The target is a DUF4136 domain-containing protein from a Paracoccaceae bacterium.

Target sequence: MKLYFEMWKPLLILTFFFFTGCSISDYPSTITPAQPIGDFKLGHLVVKAEAAQKGFFSRNASKTVLEETLKKKLSKSLVNQNGEHFFHISVVVSGYVLAQPGIPILLSPKSVLILDVFLFDDQTQKKVFEKPTRFTIFESFSTDTLLGTGLTLTAEEQLDDLTTIAVYKISNWLVKNKEVFNKKL

Starting minibinder: QQIPGSKLSEKQVEKMISAYEKLYIKLFKKFLKEVKKDEPEVLKDPKKAAKAWLDYFDKSLKEISQ

Folding the sequences together gives this model.
């Protein structure tokens, strides 16, 4: 045998590792501290729902409840970051649908929450990104499973689900953008 | 509110997005008037309505941005 590729053995082991490492869960059901972001310390967190647009056939959500819930949950996720450089976060709630129980799925779309997120560098006092980052959050429970009955979820429970997922996605987005917060010690 | 060691206050952060929020509301109202007149069928499909709105908003921002 003329092939000297000892490298193929490690590659096969690595492939098996990836194959067996299937995700158990897509989203957490509770708020947990974010992974380390880098040189990041949470400054001000502002949530504004004044511009929020309710979709057709949606149940109502209180704009105050949206603001307070997202602020509380996102703060809880990010408060333990121990960087020295302050960043400020603003969240604009752009729209939502809280799917009604008992309406056929054709007429009542999946529950969704749409957010525009701004990140501000305290040192420069400017936006980190020129455009806000948009998050479109779908509910984790499929109301479609029970023909869109929604019998198991109140509007408050739908909002709780959507806001928990939103905070997870925003926090992960910050972690994935480590280049913005990365510094050499 | 002030955070020790931070340059920006909470009110300053609120002001930085206040113009965006007001513009969003203004442009959404304008979009609704135009689409109700020109293409009311778009509003009956939530996905088409959302896409049309986002395209309208992004186009409007580019025209305002210098």
């Amino acid at each position: 045998m003329k092939l000297y590729f000892e490298m193929w053995k490690p590659l096969l082991i690595l492939t098996f590792f990836f194959f067996t490492g299937c995700s158990i869960s897509d989203y957490p059901s509770t708020i947990t501290p974010a992974q380390p972001i880098g040189d990041f310390k949470l400054g001000h967190l502002v949530v504004k729902a004044e511009a929020a647009q309710k979709g057709f056939f949606s149940r109502n959500a209180s704009k105050t409840v949206l603001e307070e819930t997202l602020k509380k949950k996102l703060s809880k996720s990010l408060v333990n970051q121990n960087g020295e450089h302050f960043f400020h976060i603003s969240v604009v709630v752009s729209g939502y649908v809280l799917a009604q129980p008992g309406i056929p799925i054709l007429l009542s779309p999946k529950s969704v929450l749409i957010l525009d997120v701004f990140l501000f560098d305290d040192q420069t006092q400017k936006k980190v990104f020129e455009k806000p980052t948009r998050f479109t959050i779908f509910e984790s429970f499929s109301t479609d499973t029970l023909l869109g009955t929604g019998l198991t979820l109140t509007a408050e429970e739908q909002l709780d689900d959507l806001t928990t997922i939103a905070v997870y996605k925003i926090s992960n987005w910050l972690v994935k953008n480590k280049e913005v917060f990365n510094k050499k010690l | 509110q002030q955070i020790p060691g931070s340059k920006l206050s909470e009110k300053q952060v609120e002001k930085m997005i206040s113009a965006y929020e007001k513009l969003y509301i203004k442009l959404f109202k304008k979009f609704l008037k135009e689409v109700k007149k020109d293409e009311p069928e778009v509003l009956k499909d939530p996905k088409k309505a959302a896409k049309a709105w986002l395209d309208y908003f992004d186009k409007s921002l580019k025209e305002i941005s210098q």

Every structure and outcome here is computed, so the verdicts reflect how a predicted interface scores rather than anything measured at the bench.

## Mutant 1: positions 16 and 21

With threonine in place of Met16 and aspartate in place of Glu21, the binder ranks far worse than the starting design, and the model cannot place it reliably. In the starting design, these first-helix residues rest on the target, Met16 on Phe120 and Gln125, and Glu21 on Lys48. Both replacements are shorter and less suited to a helix, so either could be responsible.

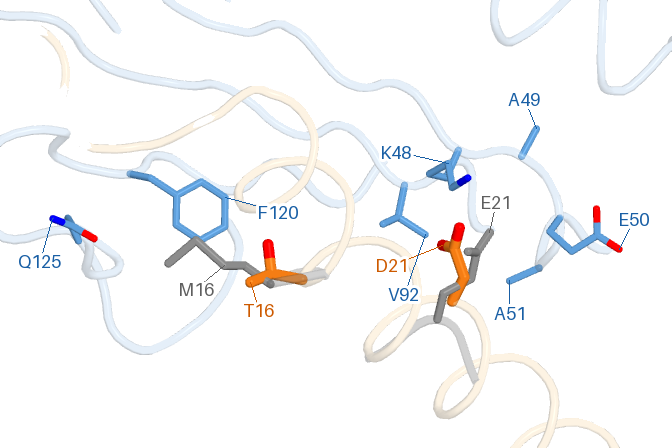
Thr16 and Asp21 overlaid on the earlier pose near target Lys48, Phe120 and Gln125, with old side chains gray, new ones orange and target residues blue. Here and below, any dashes link polar atoms that lie close in one sampled model; the text goes by what most predictions agree on, which may be fewer bonds.

## Mutant 2: position 17

Leucine in place of Ile17 is inferior by the score. Ile17, on the first helix, lies against target Lys48, Ser90, Phe118 and Phe120. Leucine gives up Phe120 and picks up Val46, Val91 and Val92, while binder Leu54 loses target Arg134. The two side chains are equally large and about equally greasy, so shape probably matters here.

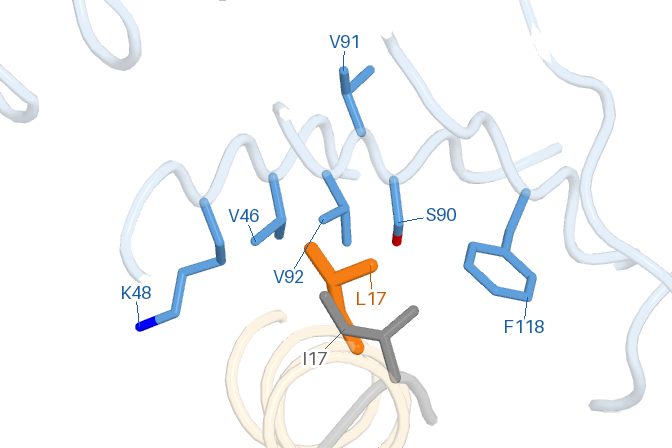
Leucine in place of Ile17 near target Val46, Val92 and Phe118, with the old binder overlaid on the new pose.

## Mutant 3: position 21

Methionine in place of Glu21 ranks better and becomes the working design. Glutamate touches only target Lys48, whereas methionine also reaches Glu50, Ala51 and Val92. A flexible, uncharged chain plausibly suits these small nonpolar residues and avoids putting a negative charge beside Glu50. Binder Glu14 also gains a salt bridge to Lys48 and Ile17 reaches Val92, though Tyr24 and Ile25 lose some packing.

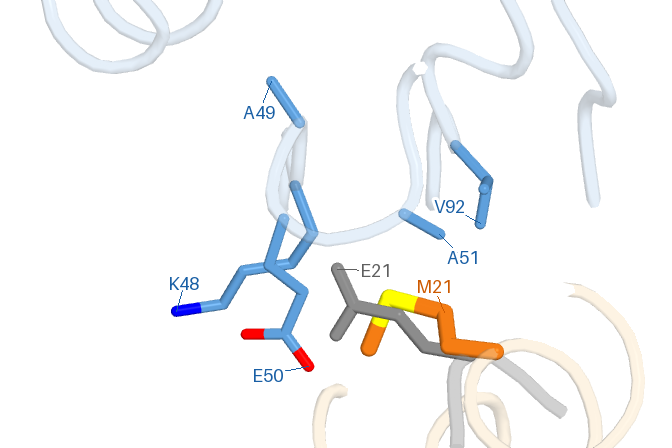
Methionine in place of Glu21 beside target Lys48, Glu50, Ala51 and Val92.

## Mutant 4: position 8

Aspartate in place of Leu8 is predicted to be very damaging, leaving no trustworthy pose. Leu8, in the binder's opening loop, leans on target His88 and Gln125 while its backbone hydrogen-bonds to His44 and Asp122. Aspartate offers less nonpolar surface and would bring a like charge near Asp122, which may unseat the loop.

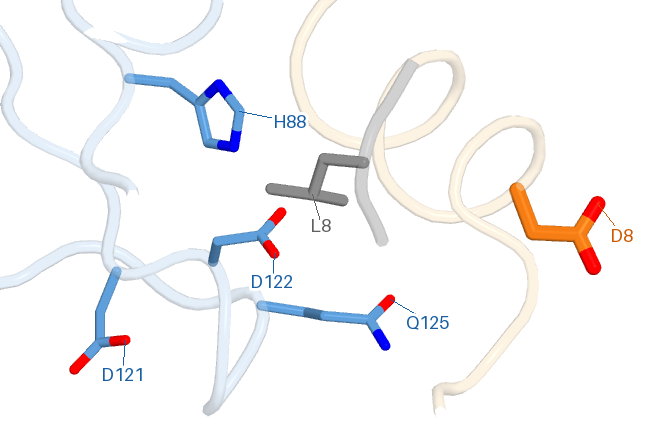
Aspartate in place of Leu8, overlaid on the earlier pose near target His88, Asp122 and Gln125.

## Mutant 5: positions 8 and 58

Glutamate in place of Leu8, together with tyrosine in place of Asp58, is strongly disfavored by the calculation. Again no dependable complex emerges. Tyrosine cannot keep the salt bridge from Asp58, on the third helix, to target Arg134. The acid at position 8 may be explanation enough, given mutant 4, but the two effects are not separated.

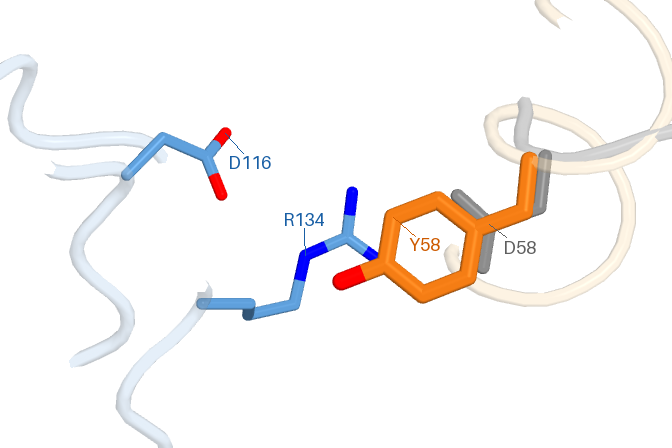
Tyrosine in place of Asp58, overlaid on the earlier pose near target Asp116 and Arg134.

## Mutant 6: positions 57 and 65

Methionine in place of Phe57 and threonine in place of Ser65 give a far superior score, and both enter the working design. Both sit on the third helix. Phe57 only grazes target Arg134, but Met57 settles against Ser94 and Ile114 and makes a backbone hydrogen bond to Arg134. Ser65 has no lasting contact, while Thr65 meets target Lys131 and Pro132.

Elsewhere, binder Phe31 and Leu32 reach target Phe56 and Tyr24 reaches Gln53, although the Asp58 salt bridge disappears. A flexible chain may let the helix seat more closely than a rigid ring does, but the credit belongs to the pair.

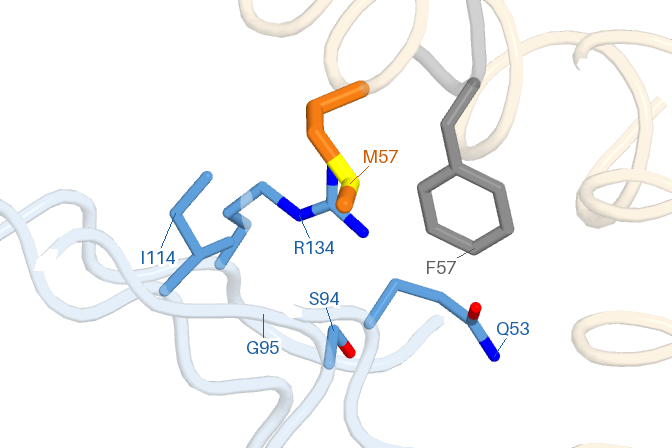
Methionine in place of Phe57 near target Ser94, Ile114 and Arg134, with the old binder overlaid on the new pose.

## Mutant 7: positions 21 and 57

Putting glutamate in place of Met21 and phenylalanine in place of Met57 ranks much worse. The binder shifts, with Glu21 touching only target Lys48 and Phe57 scarcely reaching Arg134. The salt bridge from binder Glu14 to Lys48 goes too. Thr65 is still present, so it evidently cannot make up for the two methionines.

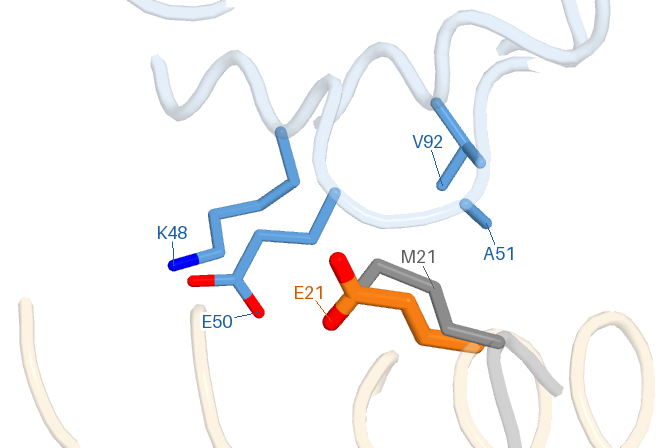
Glutamate in place of Met21 beside target Lys48, Glu50, Ala51 and Val92.

## Mutant 8: positions 20 and 54

Tryptophan in place of Tyr20, with methionine in place of Leu54, is predicted to be very harmful. On the first helix, Trp20 covers target Val92, Asp116, Phe118 and Pro132 as tyrosine does, but lacks its hydrogen bond to Asp116. Position 54 is marginal to the interface either way. The Asp58 salt bridge returns, while binder Phe31 and Leu32 leave target Phe56. The missing hydroxyl and bulkier ring are likely causes, though Met54 may contribute.

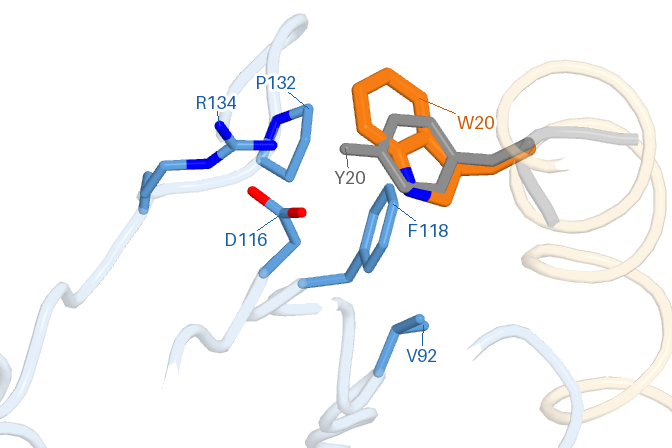
Tryptophan in place of Tyr20 among target Val92, Asp116, Phe118 and Pro132.

## Mutant 9: positions 3 and 53

The mutant with histidine in place of Ile3 and glutamine in place of Trp53 ranks worse. His3 keeps the opening loop against target Gly43, His44 and Phe86, adding a hydrogen bond to the Gly43 backbone. Trp53, on the third helix, fills a broad site formed by target Lys54 to Phe56, Gly95 to Val97, Val112 and Ile114. Glutamine packs only against Phe56, and its hydrogen bonds to the Lys54 and Phe56 backbone probably cannot replace so much buried surface.

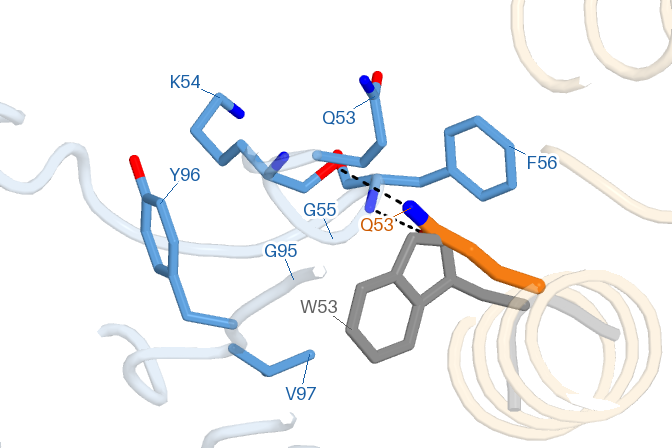
Glutamine in place of Trp53 near target Lys54, Phe56, Tyr96 and Val97.

## Mutant 10: positions 28 and 57

Tyrosine in place of Phe28 plus glutamine in place of Met57 is far inferior by the score. Either ring at position 28, on the first helix, lies against target Gln53. Gln57 hydrogen-bonds to target Arg134 but abandons Ser94 and Ile114, and binder Met21, Tyr24 and Phe31 lose contacts too. Glutamine is about as long as methionine, so its polarity is the suspect.

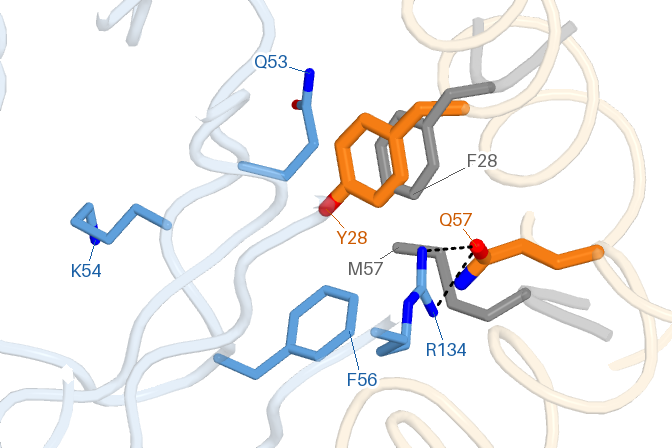
Gln57 and Tyr28 near target Gln53, Phe56 and Arg134, with the old binder overlaid on the new pose.

## Mutant 11: positions 28 and 43

Tyrosine in place of Phe28 and phenylalanine in place of Leu43 are predicted to be harmless, with the rank about unchanged, and neither is kept. Tyr28 still meets target Gln53, and Phe43, on the second helix, meets target Phe56 as leucine does. Binder Lys47 slips off target Leu106. That Tyr28 is tolerated here points to Gln57 as the problem in mutant 10.

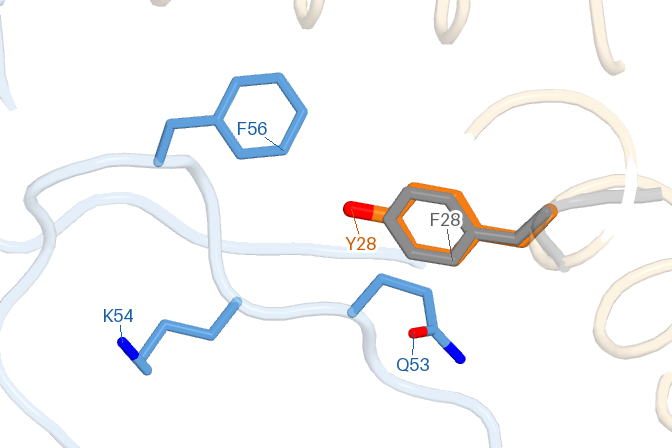
Tyrosine in place of Phe28 beside target Gln53, Lys54 and Phe56.

## Mutant 12: positions 8 and 21

With glutamate in place of both Leu8 and Met21, the design ranks far worse and has no reliable pose. Charges replace the nonpolar chains that rest on target His88 and Gln125, and on Ala51 and Val92, respectively. This agrees with the earlier results for acids at both positions.

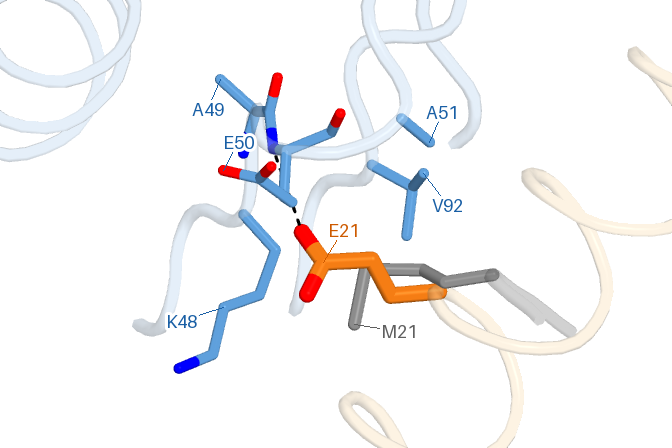
Glutamate in place of Met21, overlaid on the earlier pose near target Lys48, Glu50, Ala51 and Val92.

## Mutant 13: positions 24 and 28

Glutamine in place of Tyr24, combined with tyrosine in place of Phe28, is favored by the calculation and becomes the working design. On the first helix, Tyr24 lies against target Ala51, Gln53 and Ser94 and hydrogen-bonds to the Ser94 backbone. Gln24 instead hydrogen-bonds to Ser94 and Asp116, polar partners that suit an amide. Tyr28 keeps target Gln53 and now bonds to the Lys54 backbone. That bond is absent in mutants 10 and 11, so the smaller residue at 24 may allow it to form.

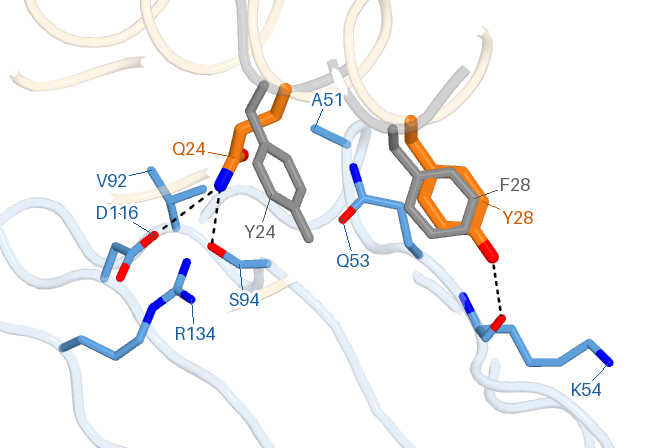
Gln24 and Tyr28 near target Gln53, Lys54, Ser94 and Asp116.

## Mutant 14: positions 13 and 24

Isoleucine in place of Val13 and histidine in place of Gln24 are predicted to be tolerated, with no real gain, so the working design stands. Ile13, on the first helix, keeps target Val46, His88 and Phe120 but loses His44. His24 gives up Asp116 while packing against Ala51 and Ser94 and bonding to their backbone. Binder Met57 gains target Gln53, whereas Tyr28 loses its hydrogen bond and Glu10 its salt bridge to target Lys71. The changes may roughly cancel.

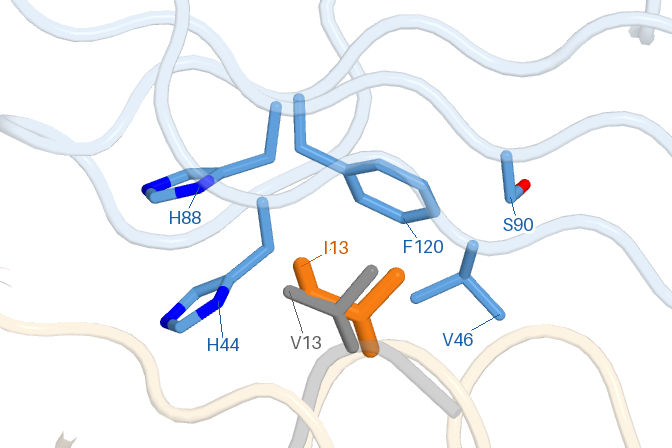
Isoleucine in place of Val13 near target His44, Val46, His88 and Phe120.

## Mutant 15: position 47

Arginine in place of Lys47 ranks about the same and is not carried forward. Both long, positive chains reach from the third helix to target Leu106 and Leu107. Arginine adds a hydrogen bond to the Leu106 backbone, which may be worth little if water can serve as well.

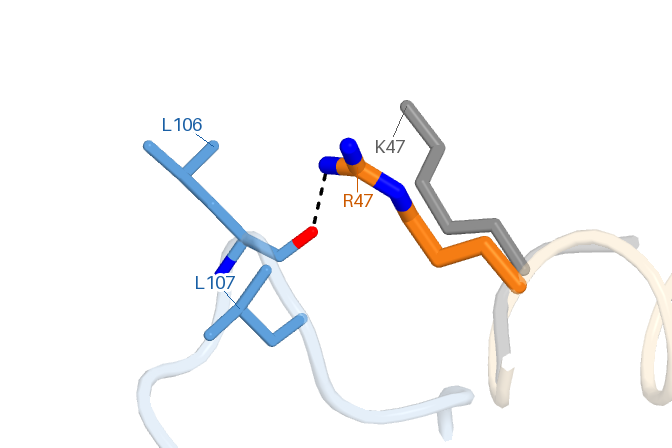
Arginine in place of Lys47 beside target Leu106 and Leu107.

## Mutant 16: position 49

Proline in place of Ala49 is disfavored by the calculation. It touches target Phe56 and Phe57 just as alanine does, so its own contacts do not explain the drop. Binder Pro46 loses target Phe57 and Tyr28 loses its bond to Lys54, although Leu61 gains Pro132. Proline's rigid ring may slightly distort the third helix.

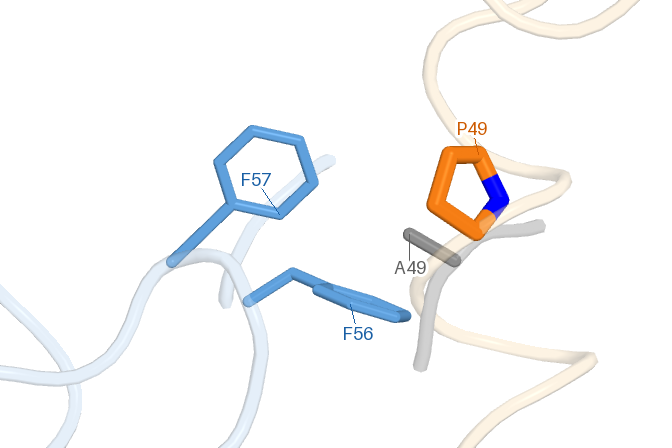
Proline in place of Ala49 beside target Phe56 and Phe57.

## What the predictions favor

The best design is mutant 13, which carries Met21, Gln24, Tyr28, Met57 and Thr65. It ranks far better than the start, and its interface is predicted with confidence.

Final sequence: QQIPGSKLSEKQVEKMISAYMKLQIKLYKKFLKEVKKDEPEVLKDPKKAAKAWLDYMDKSLKEITQ

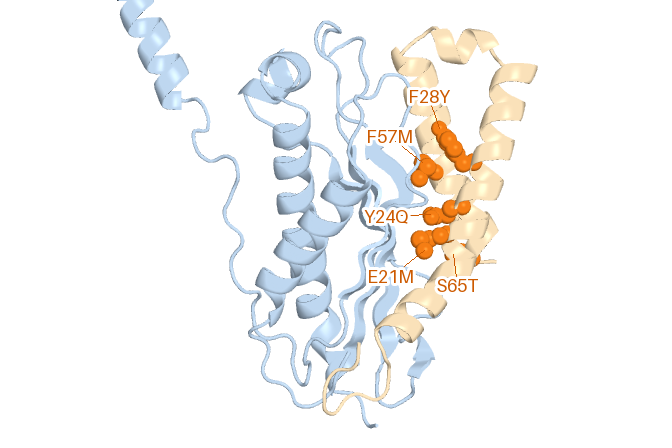
The final complex, with the target pale blue, the binder pale orange and the side chains that differ from the start as orange spheres.

The predictions favor nonpolar side chains of the right shape along the target's strands and neighboring loops: Leu8 against target His88, Ile17 against Phe118, Met21 against Ala51 and Val92, and Trp53 and Met57 against Ile114. Binder Phe31, Leu32, Leu43 and Ala49 gather around target Phe56, and Thr65 reaches Pro132.

Polar groups are favored where they find partners, with Tyr20 bonding to target Asp116, Gln24 to Ser94 and Asp116, and Tyr28 to the Lys54 backbone. Many of these preferences come from paired mutations, so individual shares remain uncertain. Positions 13, 43 and 47 appear to accept similar residues, and histidine can stand in at 24.

The calculations argue against acids at 8 and 21, leucine at 17 and proline at 49. They also probably disfavor tryptophan at 20, phenylalanine at 57, and glutamine at 53 or 57, where hydrogen bonds appear a poor exchange for nonpolar packing.